A nanobody against the plasmid stabilization protein ParE

The target was ParE from Bacteroidales, possibly a single domain of the protein: MKIKFLIAAEEHLEDIYNSIAGTNEHAAVRLYNDFLDEIDRLRDFPLMAAVEPVLINEPQIFRGLIVKHNYKVIYYIKGDTVYIAAIWDCRQDPKTNRKKIK

The starting binder was a nanobody: EVQLQASGGGLVQAGGSLRLSCAASGSFSEIYYSAWYRQSPGKERELVAKSGRRGIIYADSVKGRFTISNDAAKNTVDLQMNSLKPEDTAVYYCNARFQSDGDPPDELDNVWGQGTQVTVSS

Predicted structure:
């Protein structure tokens, strides 16, 4: 499978890094590494994450890959490509996270 | 299809310098994000340096010694490594996100290069 990033998802990753790096830069770098490692696994295991129940009524079939307990990589599959659509912080209000898909 | 080719690795004594280069080829308009990672035997791959739209990130262990840069004229992502230590010995991998020609403008290809070995002797 090919991996593509929507620009919004890249911006979400950078925002998460910056929010943590202000207090613990080492932890921010480690978390960034964990995101990329888990995302890379989707090349071989695109169906490894469950369908995201919060997005069940959306036109796309979104899946949520959990990273480090508190984060989800929101993605969908089209043809031979996995699209990384958003990164959610699961500690945030669900309404805020859903806005990241649009 | 976009491809990355990493080069510039080798053997160097502690305190020395190397410049790694990652050449991009294929049909693309812009590099949005570029990074260098490294992996030592028995360890997980770790970020060394990242250049993105919102700034540059360096691992703590390389700050002040390593510099990531892009050369748009050559379509390369370079890592200048100074004051090398034996602990910097690893296989170095480049990674980048491109906007490929013909793709929707909000989609970025995510591509990895092959590794290049850096060995720092004490």
């Amino acid at each position: 499978m090919k991996i593509k990033f929507l620009i919004a998802a890249e911006e979400h990753l950078e925002d998460i890094y910056n929010s943590i790096a202000g207090t613990n830069e080492h932890a921010a770098v480690r978390l960034y590494n964990d995101f990329l490692d888990e995302i890379d696994r989707l090349r071989d295991f695109p169906l490894m994450a469950a369908v995201e129940p919060v997005l069940i009524n959306e036109p796309q079939i979104f899946r949520g890959l959990i990273v480090k307990h508190n984060y989800k990589v929101i993605y969908y599959i089209k043809g031979d490509t996995v699209y990384i659509a958003a990164i959610w912080d699961c500690r945030q209000d669900p309404k805020t996270n859903r806005k990241k898909i649009k | 299809e976009v491809q990355l080719q990493a080069s510039g690795g080798g053997l160097v004594q502690a305190g020395g310098s190397l410049r790694l280069s990652c050449a991009a080829s294929g049909s693309f308009s812009e590099i949005y994000y570029s990074a260098w990672y490294r992996q030592s035997p028995g360890k997980e791959r770790e970020l060394v340096a990242k250049s993105g739209r919102r700034g540059i990130i360096y691992a703590d262990s390389v700050k002040g010694r390593f510099t990531i840069s892009n050369d748009a004229a050559k379509n390369t992502v370079d890592l200048q490594m100074n004051s090398l230590k034996p602990e910097d010995t690893a296989v170095y991998y480049c990674n980048a996100r491109f906007q490929s020609d013909g793709d929707p403008p909000d989609e970025l290809d995510n591509v990895w290069g092959q590794g290049t070995q850096v060995t720092v002797s004490s």

The site combined a strand, running from Lys2 to Leu6 with Tyr83 nearby, and a helical face on which Tyr17, Tyr32 and Leu36 lay among acidic residues such as Glu10, Glu14 and Asp40. The nanobody's CDR3 paired with the strand, while CDR1, CDR2 and the framework met the helices. All structures and binding effects here are a prediction model's estimates, not measurements. Residues are numbered sequentially along each chain, without an antibody scheme, and the baseline is the best design at each stage.

Introducing Phe28 to Val in CDR1 and Ile57 to Thr in CDR2 increased the predicted affinity. Position 28 had no steady contact either way. Ile57 had rested against the target's Tyr17, whereas the smaller threonine only grazed Tyr17 and Glu25. The binder's Lys50 now packed against Tyr17, and its Arg97 gained a hydrogen bond to the target's Tyr32. Neither mutation could be credited alone, and both entered the baseline.

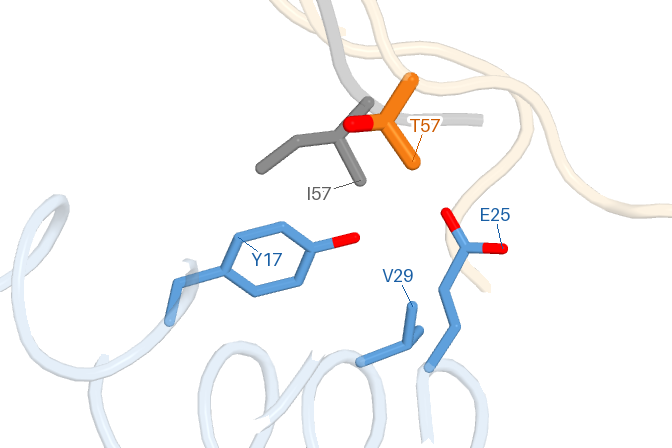
Ile57 to Thr near the target's Tyr17, Glu25 and Val29, with the old side chain gray, the new one orange and target residues blue. Only one of the repeated predictions is pictured each time, with dashes for its possible hydrogen bonds; the description keeps to bonds found in a majority of the models.

Arg97 to Gln, in CDR3, was computed to be severely detrimental. The arginine had packed against the target's Phe5 and Glu10, formed a salt bridge with Glu10 and hydrogen-bonded to Tyr32. With the shorter, neutral glutamine, no reliable binding arrangement emerged, suggesting that these contacts anchored the complex.

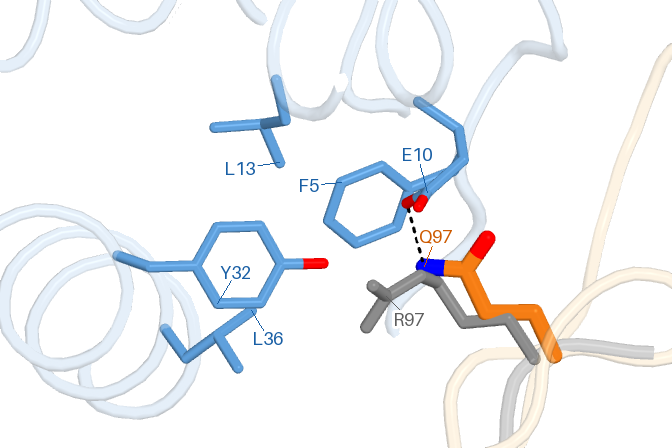
Arg97 to Gln beside the target's Phe5, Glu10 and Tyr32.

With Glu107 to Phe, also in CDR3, the expected affinity sank far below the baseline. The glutamate had lain against the target's Lys4 and Tyr83, pairing its charge with the lysine. Phenylalanine offered bulk without that charge, and the binder could no longer be placed with confidence.

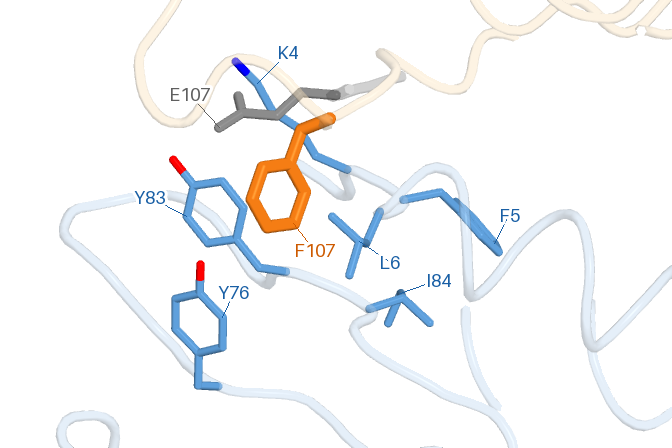
Glu107 to Phe beside the target's Lys4, Phe5 and Tyr83.

Pro105 to Asn with Asn110 to Thr, both in CDR3, greatly impaired modelled binding. Position 105 merely brushed the target's Ile7 throughout. Thr110 still packed against the target's Ile3 and Phe5 but lost the backbone hydrogen bond to Ile3. Frayed strand pairing or the loss of proline's rigidity could have been responsible.

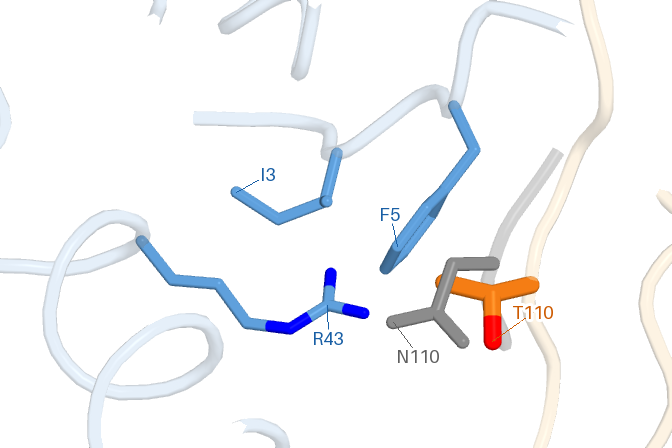
Asn110 to Thr beside the target's Ile3, Phe5 and Arg43.

Predicted binding under Arg97 to Asn was impaired. Asparagine hydrogen-bonded to the target's Glu10 but gave up the salt bridge, the packing and the bond to Tyr32. New hydrogen bonds from the binder's Asn110 to the target's Arg43 apparently did not compensate.

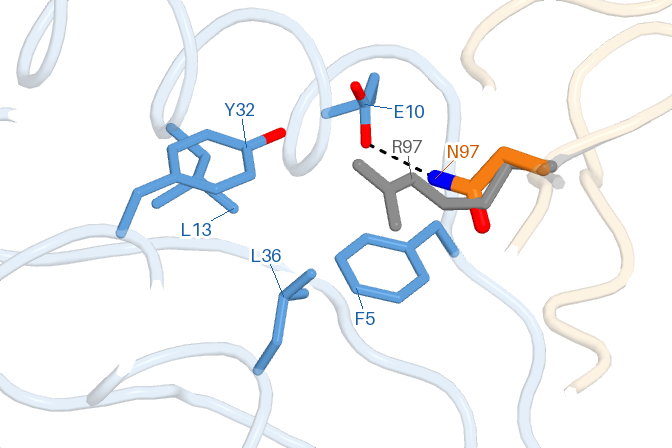
Arg97 to Asn beside the target's Phe5, Glu10 and Tyr32.

Introducing Thr57 to Gly and Asn110 to Met raised the computed affinity. Position 57 remained marginal to the interface. Met110 preserved the backbone bond to the target's Ile3 and the packing on Ile3 and Phe5, while adding packing on Asp40 and a backbone hydrogen bond to Arg43. A long, flexible side chain plausibly suited this gap between strand and helix, although its effect was not isolated. Both mutations were carried forward.

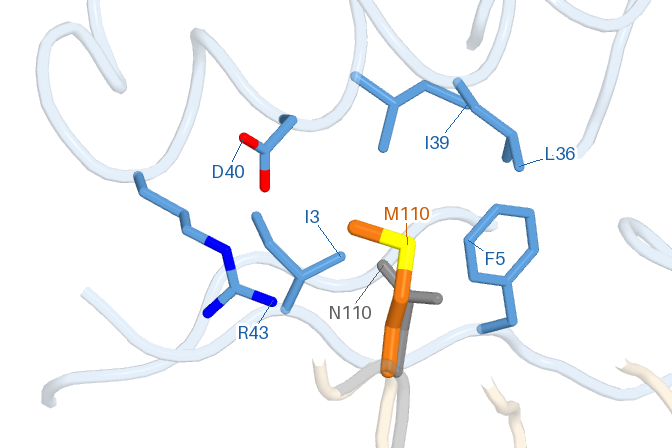
Asn110 to Met among the target's Ile3, Phe5, Asp40 and Arg43.

Gly52 to Arg in CDR2, combined with Glu107 to Met, was predicted to be highly detrimental. Gly52 had sat just within reach of the target's Glu14, and Glu107 against Tyr83. The variant yielded no dependable complex. Crowding at position 52 or another loss of the acid at 107 might explain this.

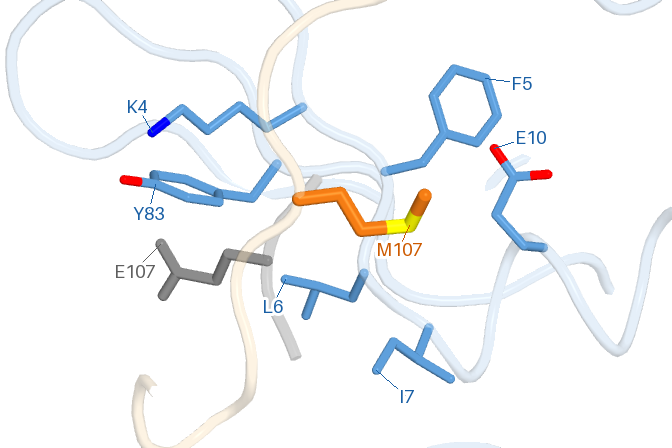
Glu107 to Met beside the target's Lys4, Leu6 and Tyr83.

With Lys50 to Leu and Arg54 to Ile in CDR2, the expected affinity fell below the baseline. Lys50 had packed against the target's Tyr17 and Tyr32, but leucine scarcely reached Tyr32. Ile54 lay against Glu14 and both tyrosines, yet forfeited the arginine's salt bridges to Glu11 and Asp15 and the backbone hydrogen bonds to Glu14 and Asn18. Hydrophobic contact seemed a poor exchange for positive charge on this acidic helix.

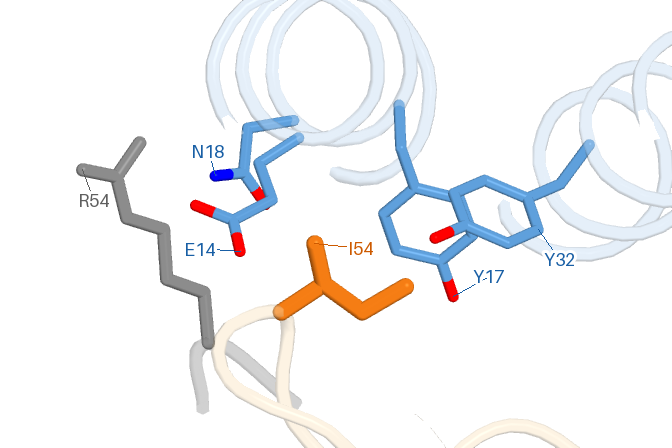
Arg54 to Ile near the target's Glu14, Tyr17, Asn18 and Tyr32, with the old binder superimposed on the new pose.

Tyr33 to Asn, in CDR1, made little difference to modelled binding. The ring had packed against the target's Glu10 and Glu14. Asparagine kept contact with Glu10 and added a hydrogen bond to it, while the binder's Lys50 formed a salt bridge with Glu14. These gains may have offset the lost packing, and the baseline kept tyrosine.

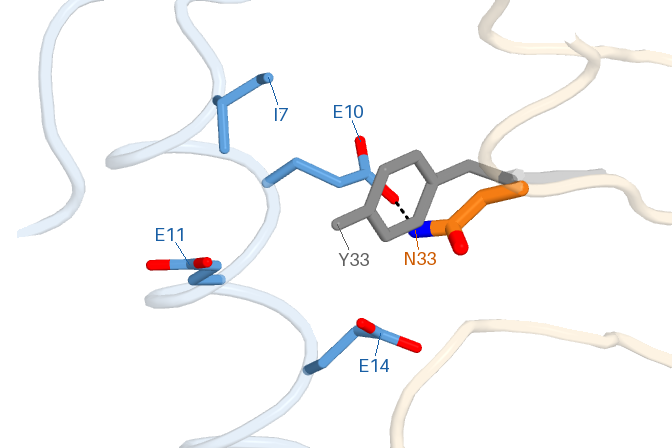
Tyr33 to Asn beside the target's Glu10, Glu11 and Glu14.

Predicted binding under Gln99 to Leu, in CDR3, was weakened. Neither residue touched the target consistently. The binder's Tyr32 gained contact with the target's Ile7 and its Met110 lost contact with Asp40, but these shifts gave no clear explanation.

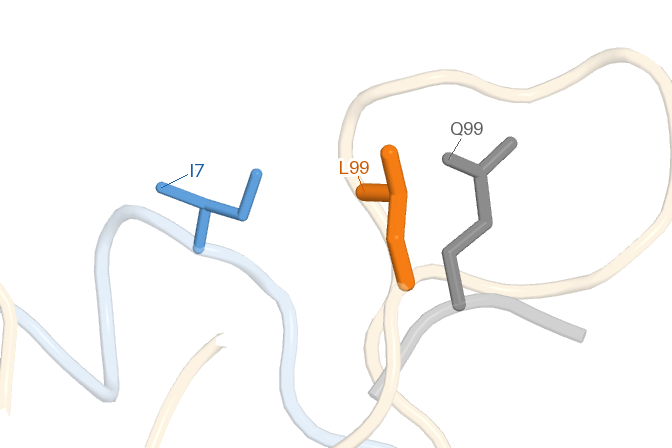
Gln99 to Leu near the target's Ile7.

Introducing Asp109 to Glu into CDR3 increased the predicted affinity, and the mutation joined the baseline. Aspartate had formed a salt bridge with the target's Lys4, whereas glutamate only skimmed Lys2, Ile3 and Lys4. The contacts did not account for the gain, though the negative charge remained near both lysines.

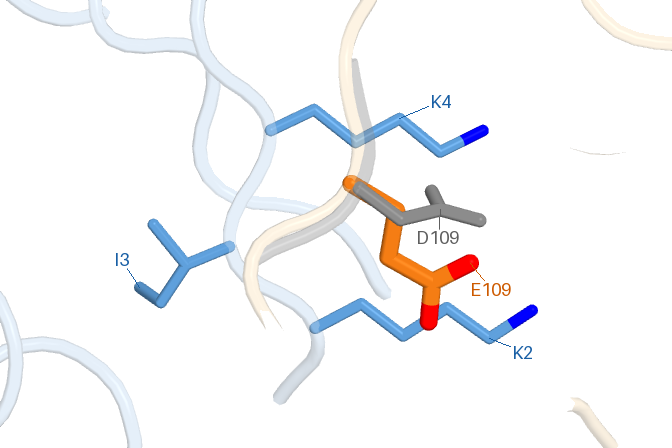
Asp109 to Glu beside the target's Lys2, Ile3 and Lys4.

Asn95 to Tyr, at the base of CDR3, was computed to be strongly detrimental. Tyrosine turned a glancing contact with the target's Leu36 into packing. However, the binder's Leu47 and Lys50 lost their packing on the target's Tyr32, and its Tyr33 shifted from Glu10 to that tyrosine. The large ring probably disturbed the surrounding fit.

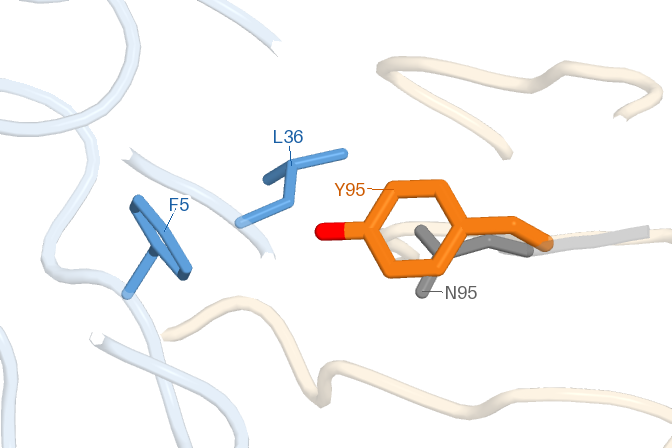
Asn95 to Tyr beside the target's Phe5 and Leu36.

With Arg97 to Lys, the expected affinity dropped below the baseline. Lysine retained the salt bridge to the target's Glu10 and the packing on Phe5 and Glu10, but not the hydrogen bond to Tyr32. Together with the glutamine and asparagine designs, this suggested that the position needed both the charge and the broad hydrogen-bonding reach of arginine's guanidinium group.

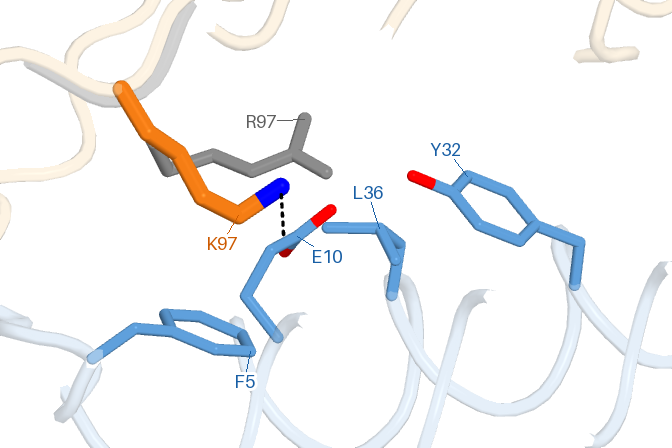
Arg97 to Lys beside the target's Phe5, Glu10 and Tyr32.

Lys50 to Ile together with Asp103 to Tyr, in CDR3, sharply impaired modelled binding. Isoleucine still packed against the target's Tyr17 and Tyr32, but Tyr103 made only a faint contact with Lys4 in place of a salt bridge. Each mutation removed a charge complementary to the nearby surface, so either could have contributed.

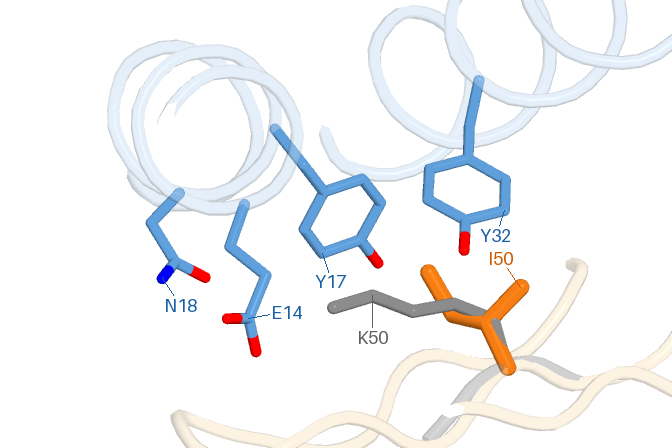
Lys50 to Ile among the target's Glu14, Tyr17, Asn18 and Tyr32.

Predicted binding under Arg53 to Gly, in CDR2, was reduced. The backbone hydrogen bond to the target's Glu14 survived, although the binder's distant Glu107 lost its salt bridge to Lys4. A more flexible loop, or less positive charge facing the acidic helix, may have been the cause.

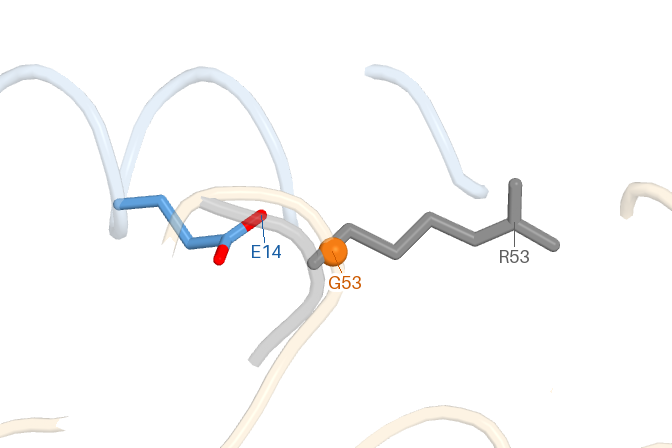
Arg53 to Gly beside the target's Glu14.

Introducing Phe98 to Leu into CDR3 left the computed affinity essentially unchanged. Neither side chain made a lasting contact with the target, which probably explained the tolerance. The baseline kept phenylalanine.

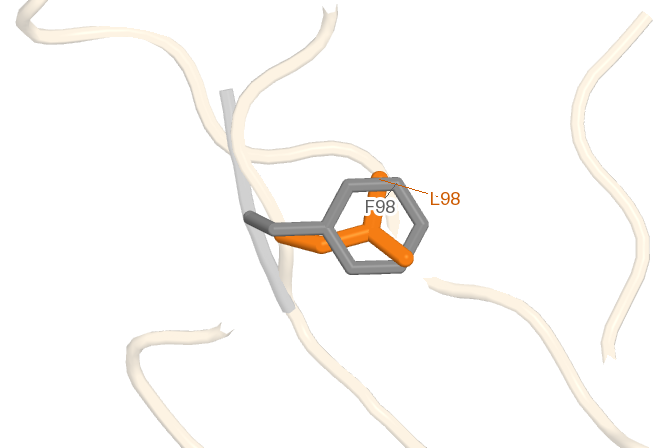
Phe98 to Leu, with no target residue close enough to be drawn.

Asp106 to Pro, in CDR3, was predicted to be very damaging. The backbone hydrogen bond to the target's Ile7 persisted, while the binder's Tyr58 lost its backbone bond to Glu25. Proline may have strained the loop where it met the strand, but the contacts did not explain so large a loss.

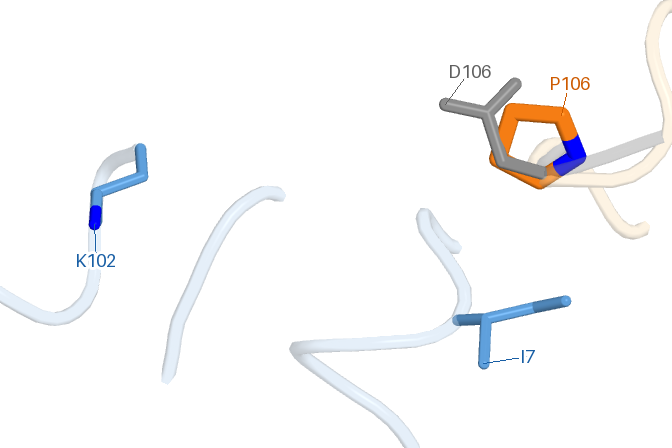
Asp106 to Pro near the target's Ile7 and Lys102.

With Lys50 to Arg, the expected affinity stayed about level with the baseline. Arginine kept the packing against the target's Tyr17 and Tyr32 and added a salt bridge to Glu14. Either long, basic side chain apparently served, and lysine was retained.

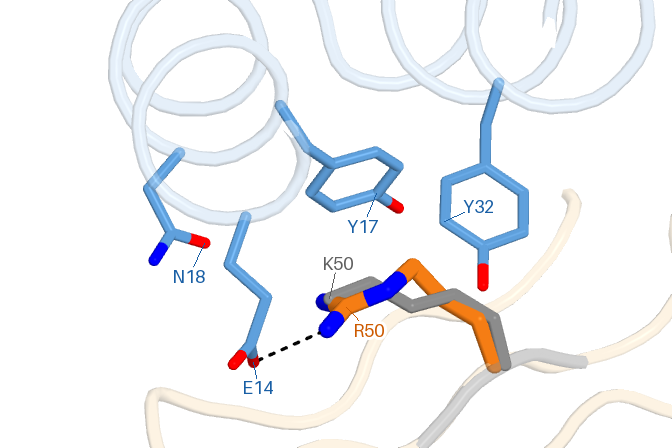
Lys50 to Arg among the target's Glu14, Tyr17, Asn18 and Tyr32.

The best design overall carried Val28, Gly57, Glu109 and Met110. It had a confidently modelled interface and was predicted to bind far better than the starting nanobody.

Its sequence was: EVQLQASGGGLVQAGGSLRLSCAASGSVSEIYYSAWYRQSPGKERELVAKSGRRGIGYADSVKGRFTISNDAAKNTVDLQMNSLKPEDTAVYYCNARFQSDGDPPDELEMVWGQGTQVTVSS

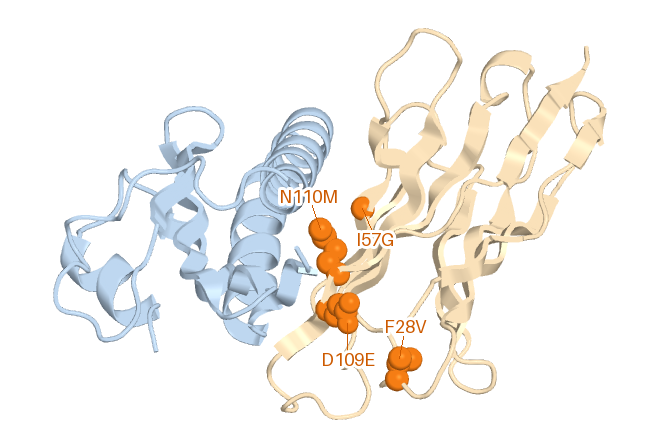
The final complex, with the target pale blue, the binder pale orange and side chains that differ from the start as orange spheres.

The predictions favored a binder whose CDR3 paired with the target's strand, through backbone hydrogen bonds from positions 106, 108 and 110 to Ile7, Phe5 and Ile3. They favored acids at binder positions 103 and 107 facing Lys4, glutamate over aspartate at 109, and methionine at 110 reaching toward Asp40, although 103 and 110 were changed only alongside other positions. On the helices, the clearest preference was for arginine at 97, linking the target's Phe5, Glu10 and Tyr32. Basic CDR2 residues were also favored, with lysine or arginine at 50 against the target's tyrosines and arginines at 53 and 54 by the acidic helix. Framework residues Tyr37, Arg45, Leu47, Lys63 and Trp112 completed the interface but were never varied, while positions 33 and 98 tolerated smaller side chains. The changes to avoid were trading complementary charges for hydrophobic groups, a bulky ring at 95, proline at 106 and, less severely, glycine at 53 or leucine at 99.